The starting design is a 91-residue minibinder that lays its second and third helices across a largely helical, hydrophobic surface of its target, an ArnR1-like winged helix-turn-helix domain-containing protein from Candidatus Marsarchaeota group 2. All structures here, and all verdicts on whether binding rises, falls or holds, are computed rather than measured.

Target sequence: MERQRFDFLNLSVRGLVVLLMTKKKGYICTQDVRKLYSLHKRSKRSAGFLVNMVENGHLKRVARDRYVLTPKAELAIDLLMKRLQLLTQQEIDGKVPQMVTV

Starting binder: DEEEDEDEFERLLLGVEDDEERGGESSKLRTFERMFELVQRKVKKVKKAVKKAAKDSKESRKKVKKILKILARLLKKFFNKLEKFMDKVLQ

Predicted complex (target, then binder):
Amino acid sequence: MERQRFDFLNLSVRGLVVLLMTKKKGYICTQDVRKLYSLHKRSKRSAGFLVNMVENGHLKRVARDRYVLTPKAELAIDLLMKRLQLLTQQEIDGKVPQMVTV
Amino acid sequence: DEEEDEDEFERLLLGVEDDEERGGESSKLRTFERMFELVQRKVKKVKKAVKKAAKDSKESRKKVKKILKILARLLKKFFNKLEKFMDKVLQ
């Protein structure tokens, strides 16, 4: 199960950044990926990254050069963010973080 | 060893801060990659330690608690800096 989805233990930072940017912006396009990865303005690699993310079930193409999070990816990111909030609060309170249950 | 990983993480974190102005985003992303690899390594160690501690002494559980606090600190710093990086890219 964890190997098939959004186990942040197995995400690359490049994939993670694309997903987080998509969540933050509401959508992502090839220009955003080129900016994030510092790619040449005519690079075709940005489209390949987004297509791969669609094939892996992380993104859904909703229009020409516009991609959004799948519901599965959005849920996984929401859970990740809530886990990070809990870790921050538990560290402040002196409690043991419960990262191992994710 | 674990202390060396924490020292390397802090060095990388400072490198991201120093390169804040007009720095190459590709260099920062590579630095985030190294930082995240150290975090992932620590999480795997924690998972193994928790599994072992479920059958072991109070001392093992105490060690797990310490490692988890360190991990929480590293994750907080990592995501705080990553958020700032993404904010700058959106500008």

Binder helix 2 covers the target's L9, V13 and R14, while helix 3 runs from the target's V96, past L84 and L20, to K24. Each variant is made from the best design so far, the incumbent, and compared with it.

What happens with V50->A in helix 2, plus F79->K and L82->A in helix 3? V50 touches the target's V100, F79 its L16, L20 and L84, and L82 its V17. The predicted effect is strongly negative, and no reliable bound pose emerges. Putting a charge among leucines while trimming other nonpolar contacts probably undermines the packing.

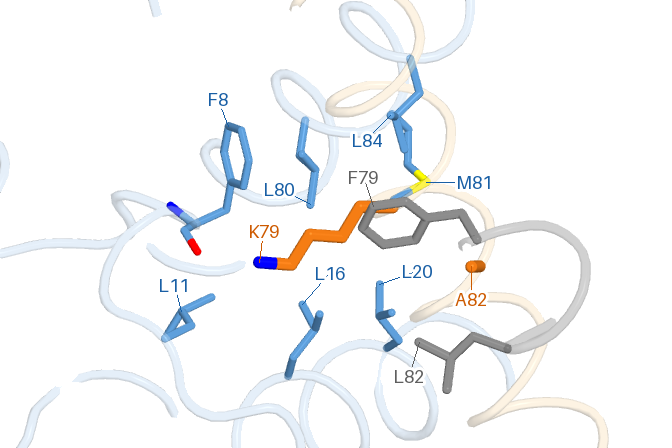
F79->K and L82->A overlaid on the incumbent's pose near target L16, L20 and L84, with old side chains gray, new ones orange and target residues blue. These views use one predicted model apiece and draw its polar contacts as dashes; the description keeps to bonds found in a majority of the models.

How about S26->A, L29->D and E83->D? S26 grazes the target's S38, L29 rests on its R14 and Y37, and E83 forms a salt bridge with its K24. The set is expected to reduce affinity, and the binder's placement becomes uncertain. Aspartate may be too polar at 29 or too short at 83.

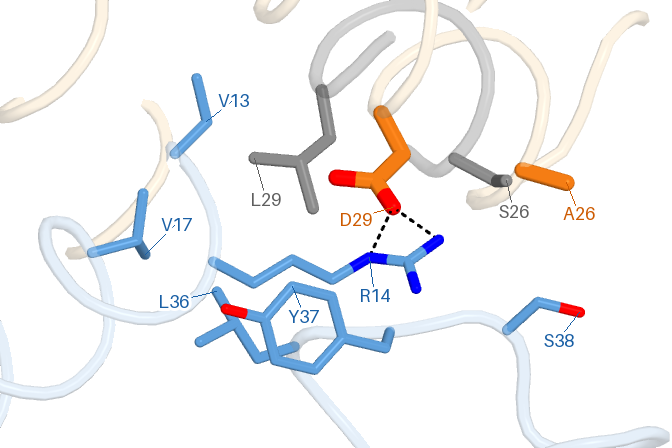
L29->D and S26->A beside target R14, Y37 and S38.

Does L71->Q matter, at a helix 3 position with no lasting target contact? It is predicted to be harmless, and the incumbent stays. The glutamine brushes the target's Q98, M99 and V100, while binder V46, V50 and L68 pick up M99. This edge seems exposed enough to accept a polar group.

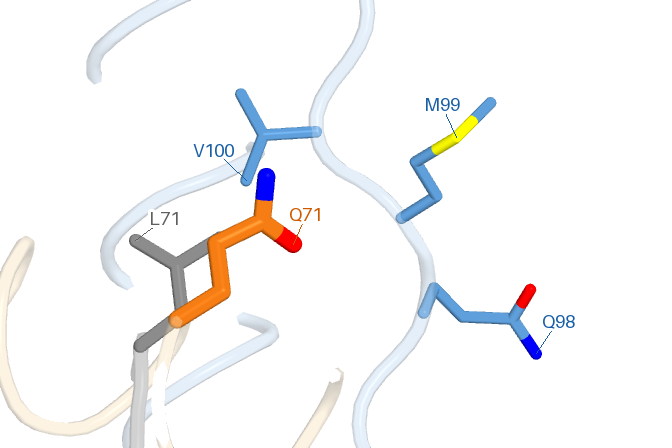
L71->Q beside target Q98, M99 and V100.

What do E25->N, A72->Y and L82->Y do together? E25 skims the target's S38, A72 meets its L87, and L82 its V17. They are predicted to be very harmful. No dependable complex is modelled, perhaps because tyrosine is too bulky at one or both helix 3 sites.

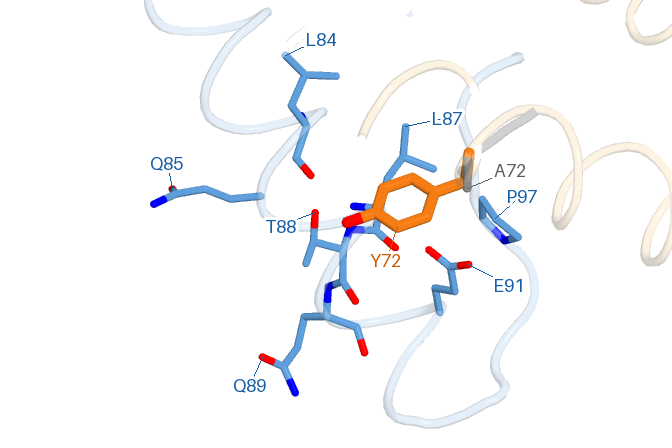
A72->Y overlaid on the incumbent's pose near target L84, L87 and T88.

And L68->A, shortening a helix 3 leucine that lies against the target's P97 and V100? The predicted effect is neutral, so the change is not kept. Alanine still reaches P97, and binder V43 and M86 gain the target's F8 and V17 respectively, which may offset losing V100.

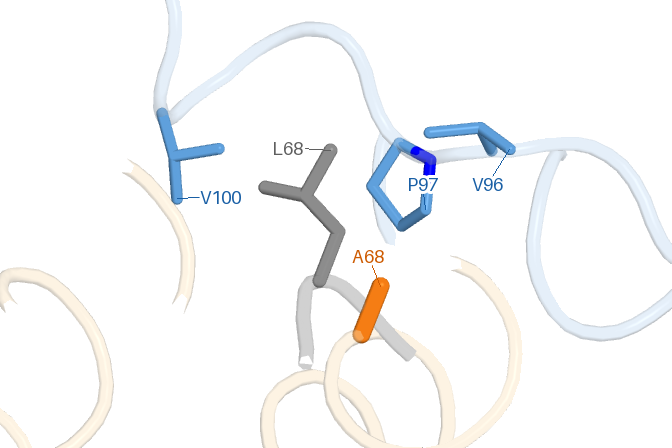
L68->A near target P97 and V100.

What about F79->I alone, replacing the ring that sits on the target's L16, L20 and L84? This is expected to reduce affinity, and it leaves the pose unresolved. Isoleucine is also hydrophobic, so the site probably depends on phenylalanine's reach or flat shape.

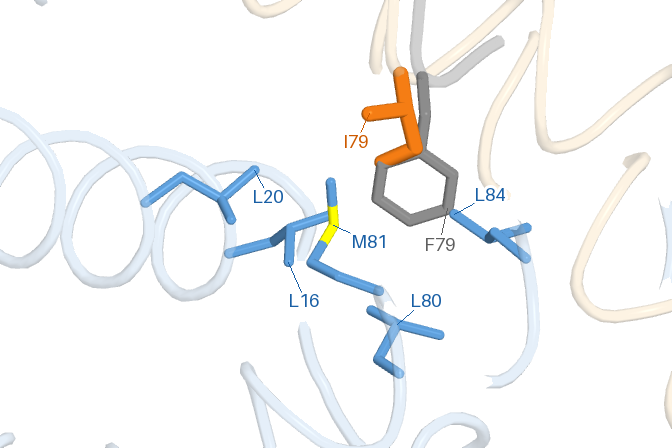
F79->I among target L16, L20 and L84.

How does helix 3 respond to L75->E, F78->Q and E83->P? L75 contacts the target's L84, F78 grazes its V13 and L16, and E83 pairs with its K24. A large loss of affinity is predicted, with no convincing bound arrangement. Polar groups likely suit this greasy face poorly, and proline both removes a charge and tends to disrupt helices.

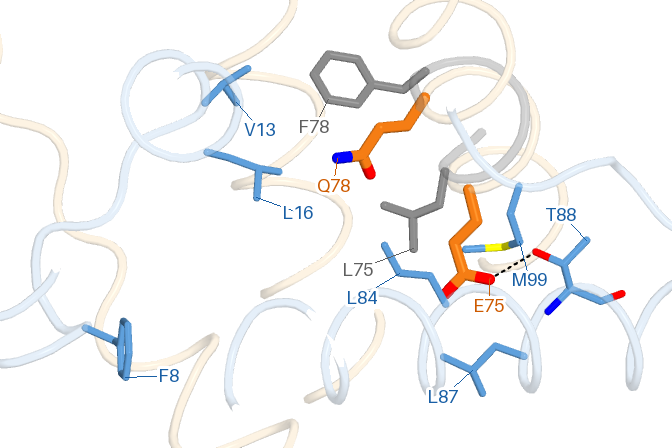
L75->E and F78->Q near target V13, L16 and L84.

What follows from E33->D, Q40->Y and F79->E? E33 touches the target's V13 and pairs with its R14, Q40 hydrogen-bonds to its backbone at F8 and L9, and F79 occupies its leucine patch. The predicted effect is sharply negative, and the binder finds no clear seat. A buried carboxylate, a stretched salt bridge or lost hydrogen bonds could each contribute.

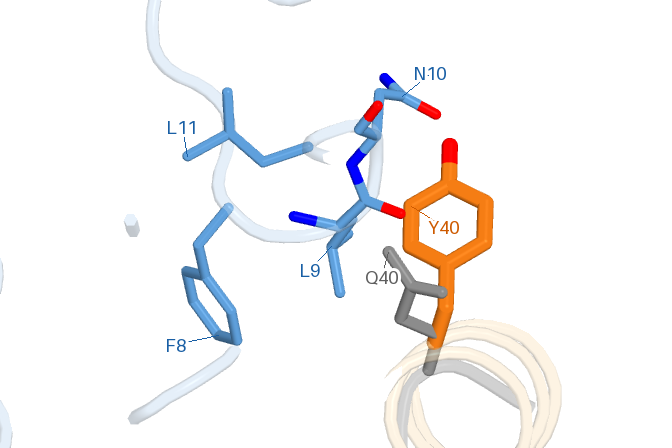
Q40->Y overlaid on the incumbent's pose near target F8, L9 and L11.

What if E33->Y is the only change, swapping the glutamate beside the target's V13 and R14 for a ring? It is predicted to be harmful, with no trustworthy pose. Tyrosine cannot form a salt bridge with the arginine, and its bulk may also get in the way.

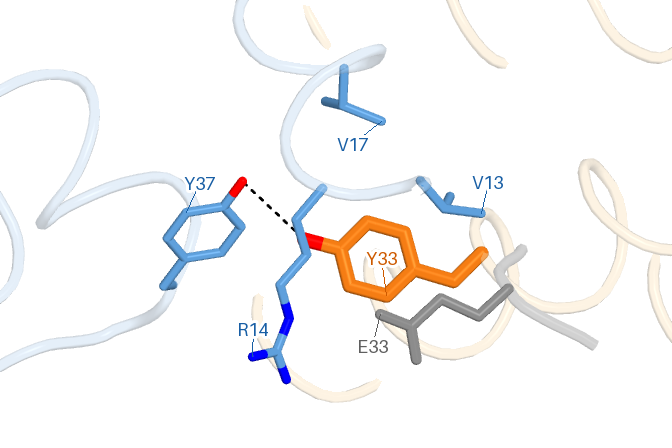
E33->Y beside target V13 and R14.

Where do K47->R, L82->Y and E83->A lead? K47 leans on the target's L9, L82 on its V17, and E83 bridges to its K24. They are expected to reduce affinity greatly, and the docking is uncertain. Crowding at 82 and the missing charge at 83 are plausible causes, though neither is isolated.

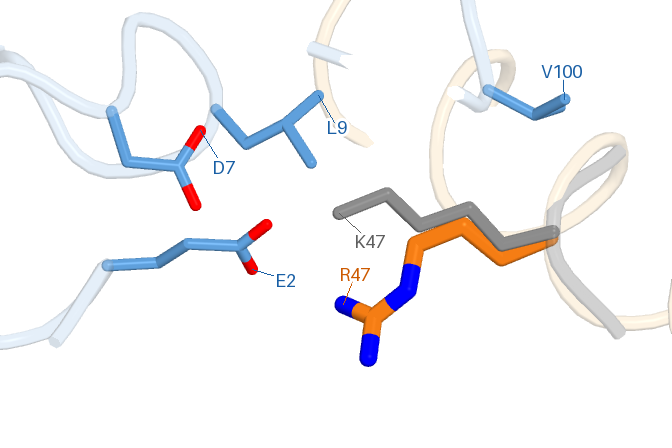
K47->R overlaid on the incumbent's pose near target D7, L9 and V100.

How do E25->P, L29->F and F78->R fare? L29 sits against the target's R14 and Y37, while E25 only skims its S38, and F78 its V13 and L16. The trio is predicted to be very harmful and yields no settled complex. Proline may distort helix 2, the ring may not fit, and arginine brings charge near nonpolar residues.

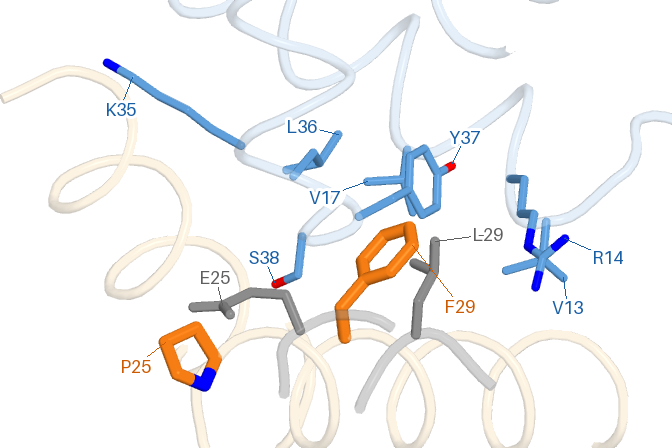
L29->F and E25->P near target R14, Y37 and S38.

What does Q40->K do, where the helix 2 glutamine touches the target's L9 and hydrogen-bonds to the backbone of F8 and L9? It is expected to enhance affinity, and this variant becomes the incumbent. Lysine still lies on L9 but bonds to the backbone of L9 and L11, while binder L82 gains the target's L16. Its longer, flexible chain may reach the backbone carbonyls more comfortably.

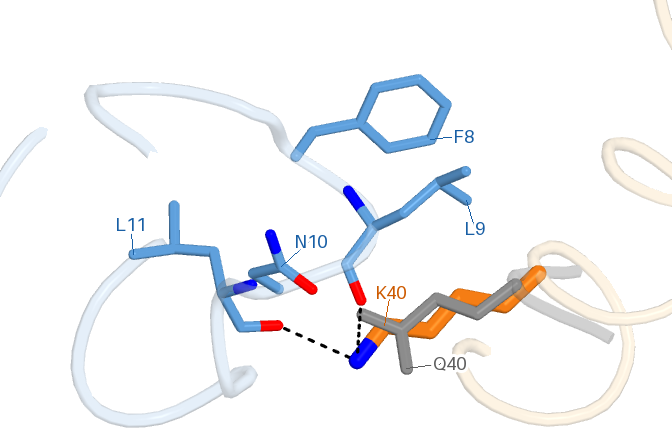
Q40->K beside target F8, L9 and L11.

What comes of A72->I, L75->M and M86->A along helix 3? A72 touches the target's L87, L75 its L84, and M86 its V17, L20 and M21. The predicted effect is positive, and all three are carried forward with K40. I72 now spans the target's L84 and L87, M75 reaches its L84 and M99, and A86 keeps only L20. Elsewhere, binder K76 gains the target's L84, and K40 loses its bond to L11. Fuller packing around L84 may explain the gain, but no single change can be credited.

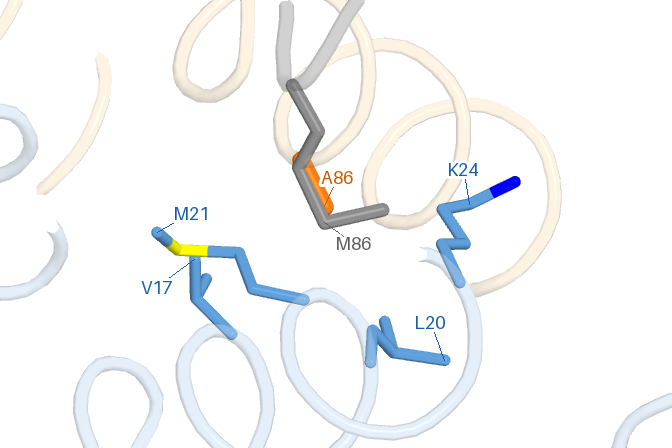
M86->A facing target V17, L20 and M21.

How does this incumbent take K76->A, F78->L and F79->E? K76 lies on the target's L84 and Q85, F78 brushes its V13 and L16, and F79 now nestles against its F8, L16 and L80. Predicted affinity falls steeply. A76 and L78 make no lasting contact, and E79 touches the target's M81 instead. Leaving the hydrophobic patch unfilled is a likely contributor.

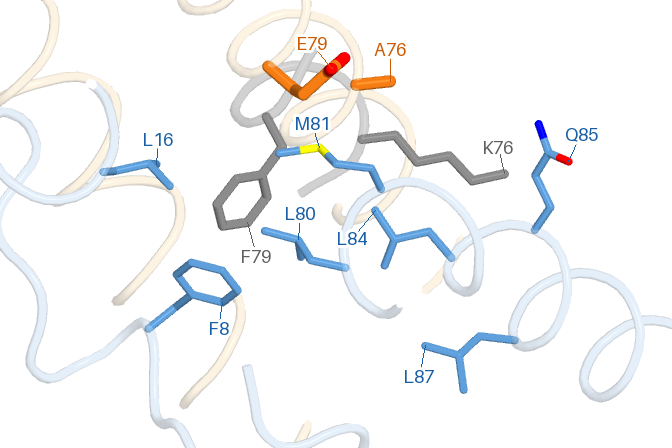
F79->E and K76->A near target F8, L16, M81 and L84.

What about T31->I, F36->H and V43->Q in helix 2? T31 has no regular partner, F36 covers the target's L9, V13 and L16, and V43 meets its L9. The combination is predicted to be harmful. I31 stays clear of the target, H36 loses L16 but hydrogen-bonds to the target backbone at L9 and L11, and Q43 bonds to it at V100. The new bonds may not repay the cost of burying polar groups.

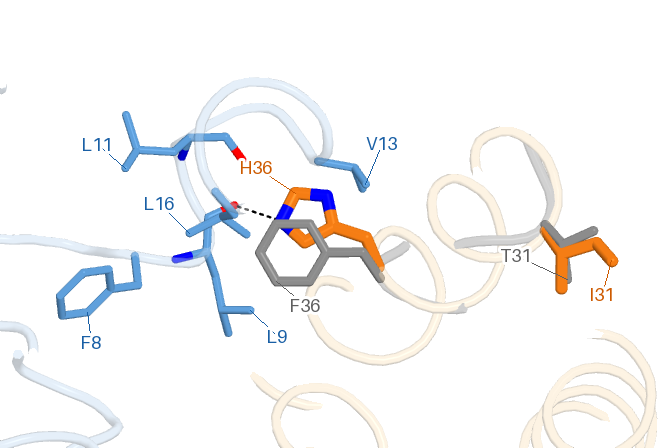
F36->H and T31->I, with target L9, L11, V13 and L16.

What does V43->Q do by itself, at that contact with the target's L9? The predicted effect is negative. Glutamine still touches L9, now without a hydrogen bond to V100, and binder K76 loses the target's Q85. An amide is probably a poorer neighbor for leucine than valine is.

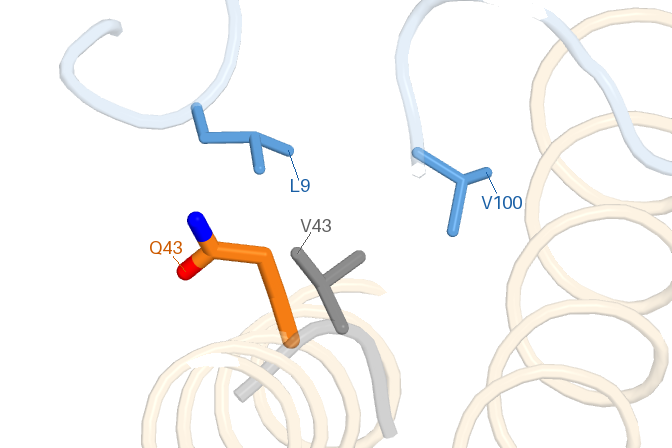
V43->Q near target L9 and V100.

Does V89->M make a difference, where the end of helix 3 meets the target's M21, K35 and L36? It is predicted to be harmless, but is not adopted. Methionine keeps the same partners, presumably by flexing to fit. New contacts elsewhere, including a salt bridge from binder K69 to target D93, bring no evident benefit.

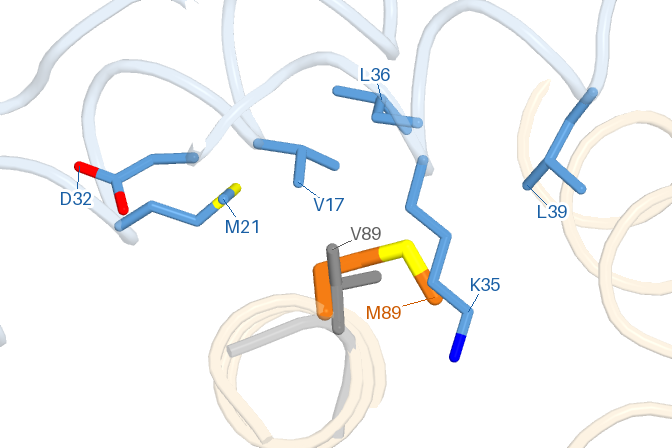
V89->M against target M21, K35 and L36.

And V89->W, at the same valine beside the target's M21, K35 and L36? This change is expected to reduce affinity. The partners are unchanged, so the contacts do not explain the result, though a large, rigid ring may fit less easily than valine or methionine.

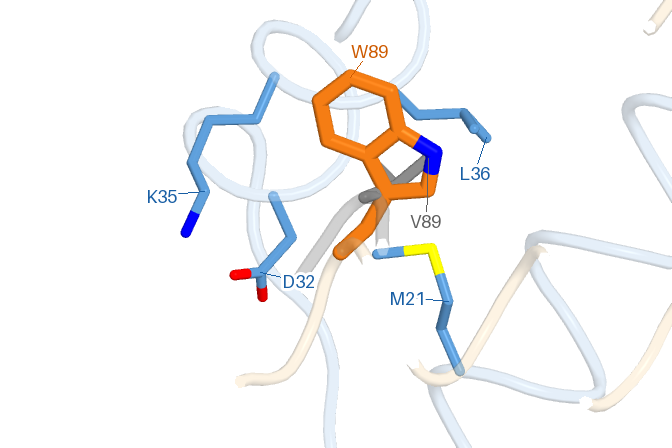
V89->W against target M21, K35 and L36.

What happens with L29->V, at a helix 2 leucine that now rests on the target's L36? Little change in affinity is expected, and the incumbent stands. Valine touches the target's R14 instead, and some helix 3 contacts lapse. A smaller aliphatic side chain appears sufficient here.

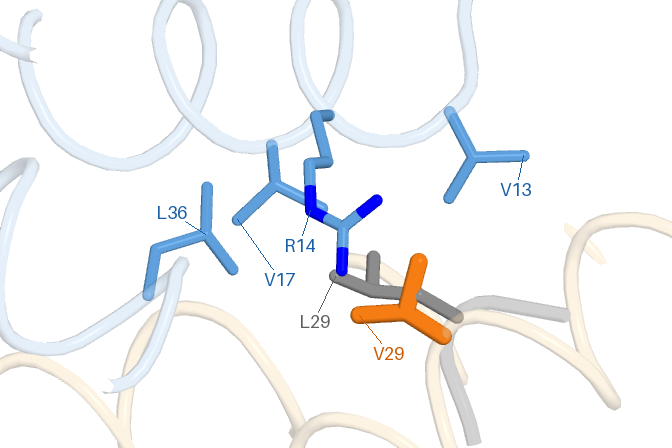
L29->V near target R14 and L36.

The best design overall carries Q40->K, A72->I, L75->M and M86->A. It is predicted to bind far better than the start, with a confidently modelled interface.

Final binder: DEEEDEDEFERLLLGVEDDEERGGESSKLRTFERMFELVKRKVKKVKKAVKKAAKDSKESRKKVKKILKILIRLMKKFFNKLEKFADKVLQ

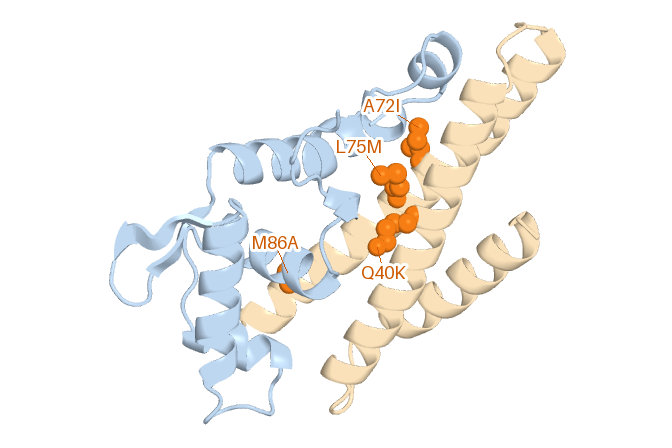
The final complex, with the target pale blue, the binder pale orange and side chains that differ from the start as orange spheres.

For this target, the predictions favor a continuous hydrophobic face across two helices. At its center, binder F79 meets the target's F8, L16 and L80, and even isoleucine falls short as a substitute. Around it, the favored design keeps F36 and V43 on the target's L9, and L82 on its L16, V17 and L20. It also combines I72 and M75 over the target's L84 with a small A86, a preference known only as a set. Among polar residues, lysine is preferred to glutamine at binder position 40, and glutamate to tyrosine at 33, although neither K40's backbone bonds nor E33's salt bridge features in the final interface. Binder E83 and D87 retain their salt bridges to the target's K24.

The margins look more forgiving, accepting valine at binder position 29, alanine at 68, glutamine at 71 and methionine at 89. The predictions argue against glutamine at 43 and tryptophan at 89. On the weaker evidence of combined changes, they also discourage charges in the hydrophobic center, tyrosine at 82 and prolines within the binding helices.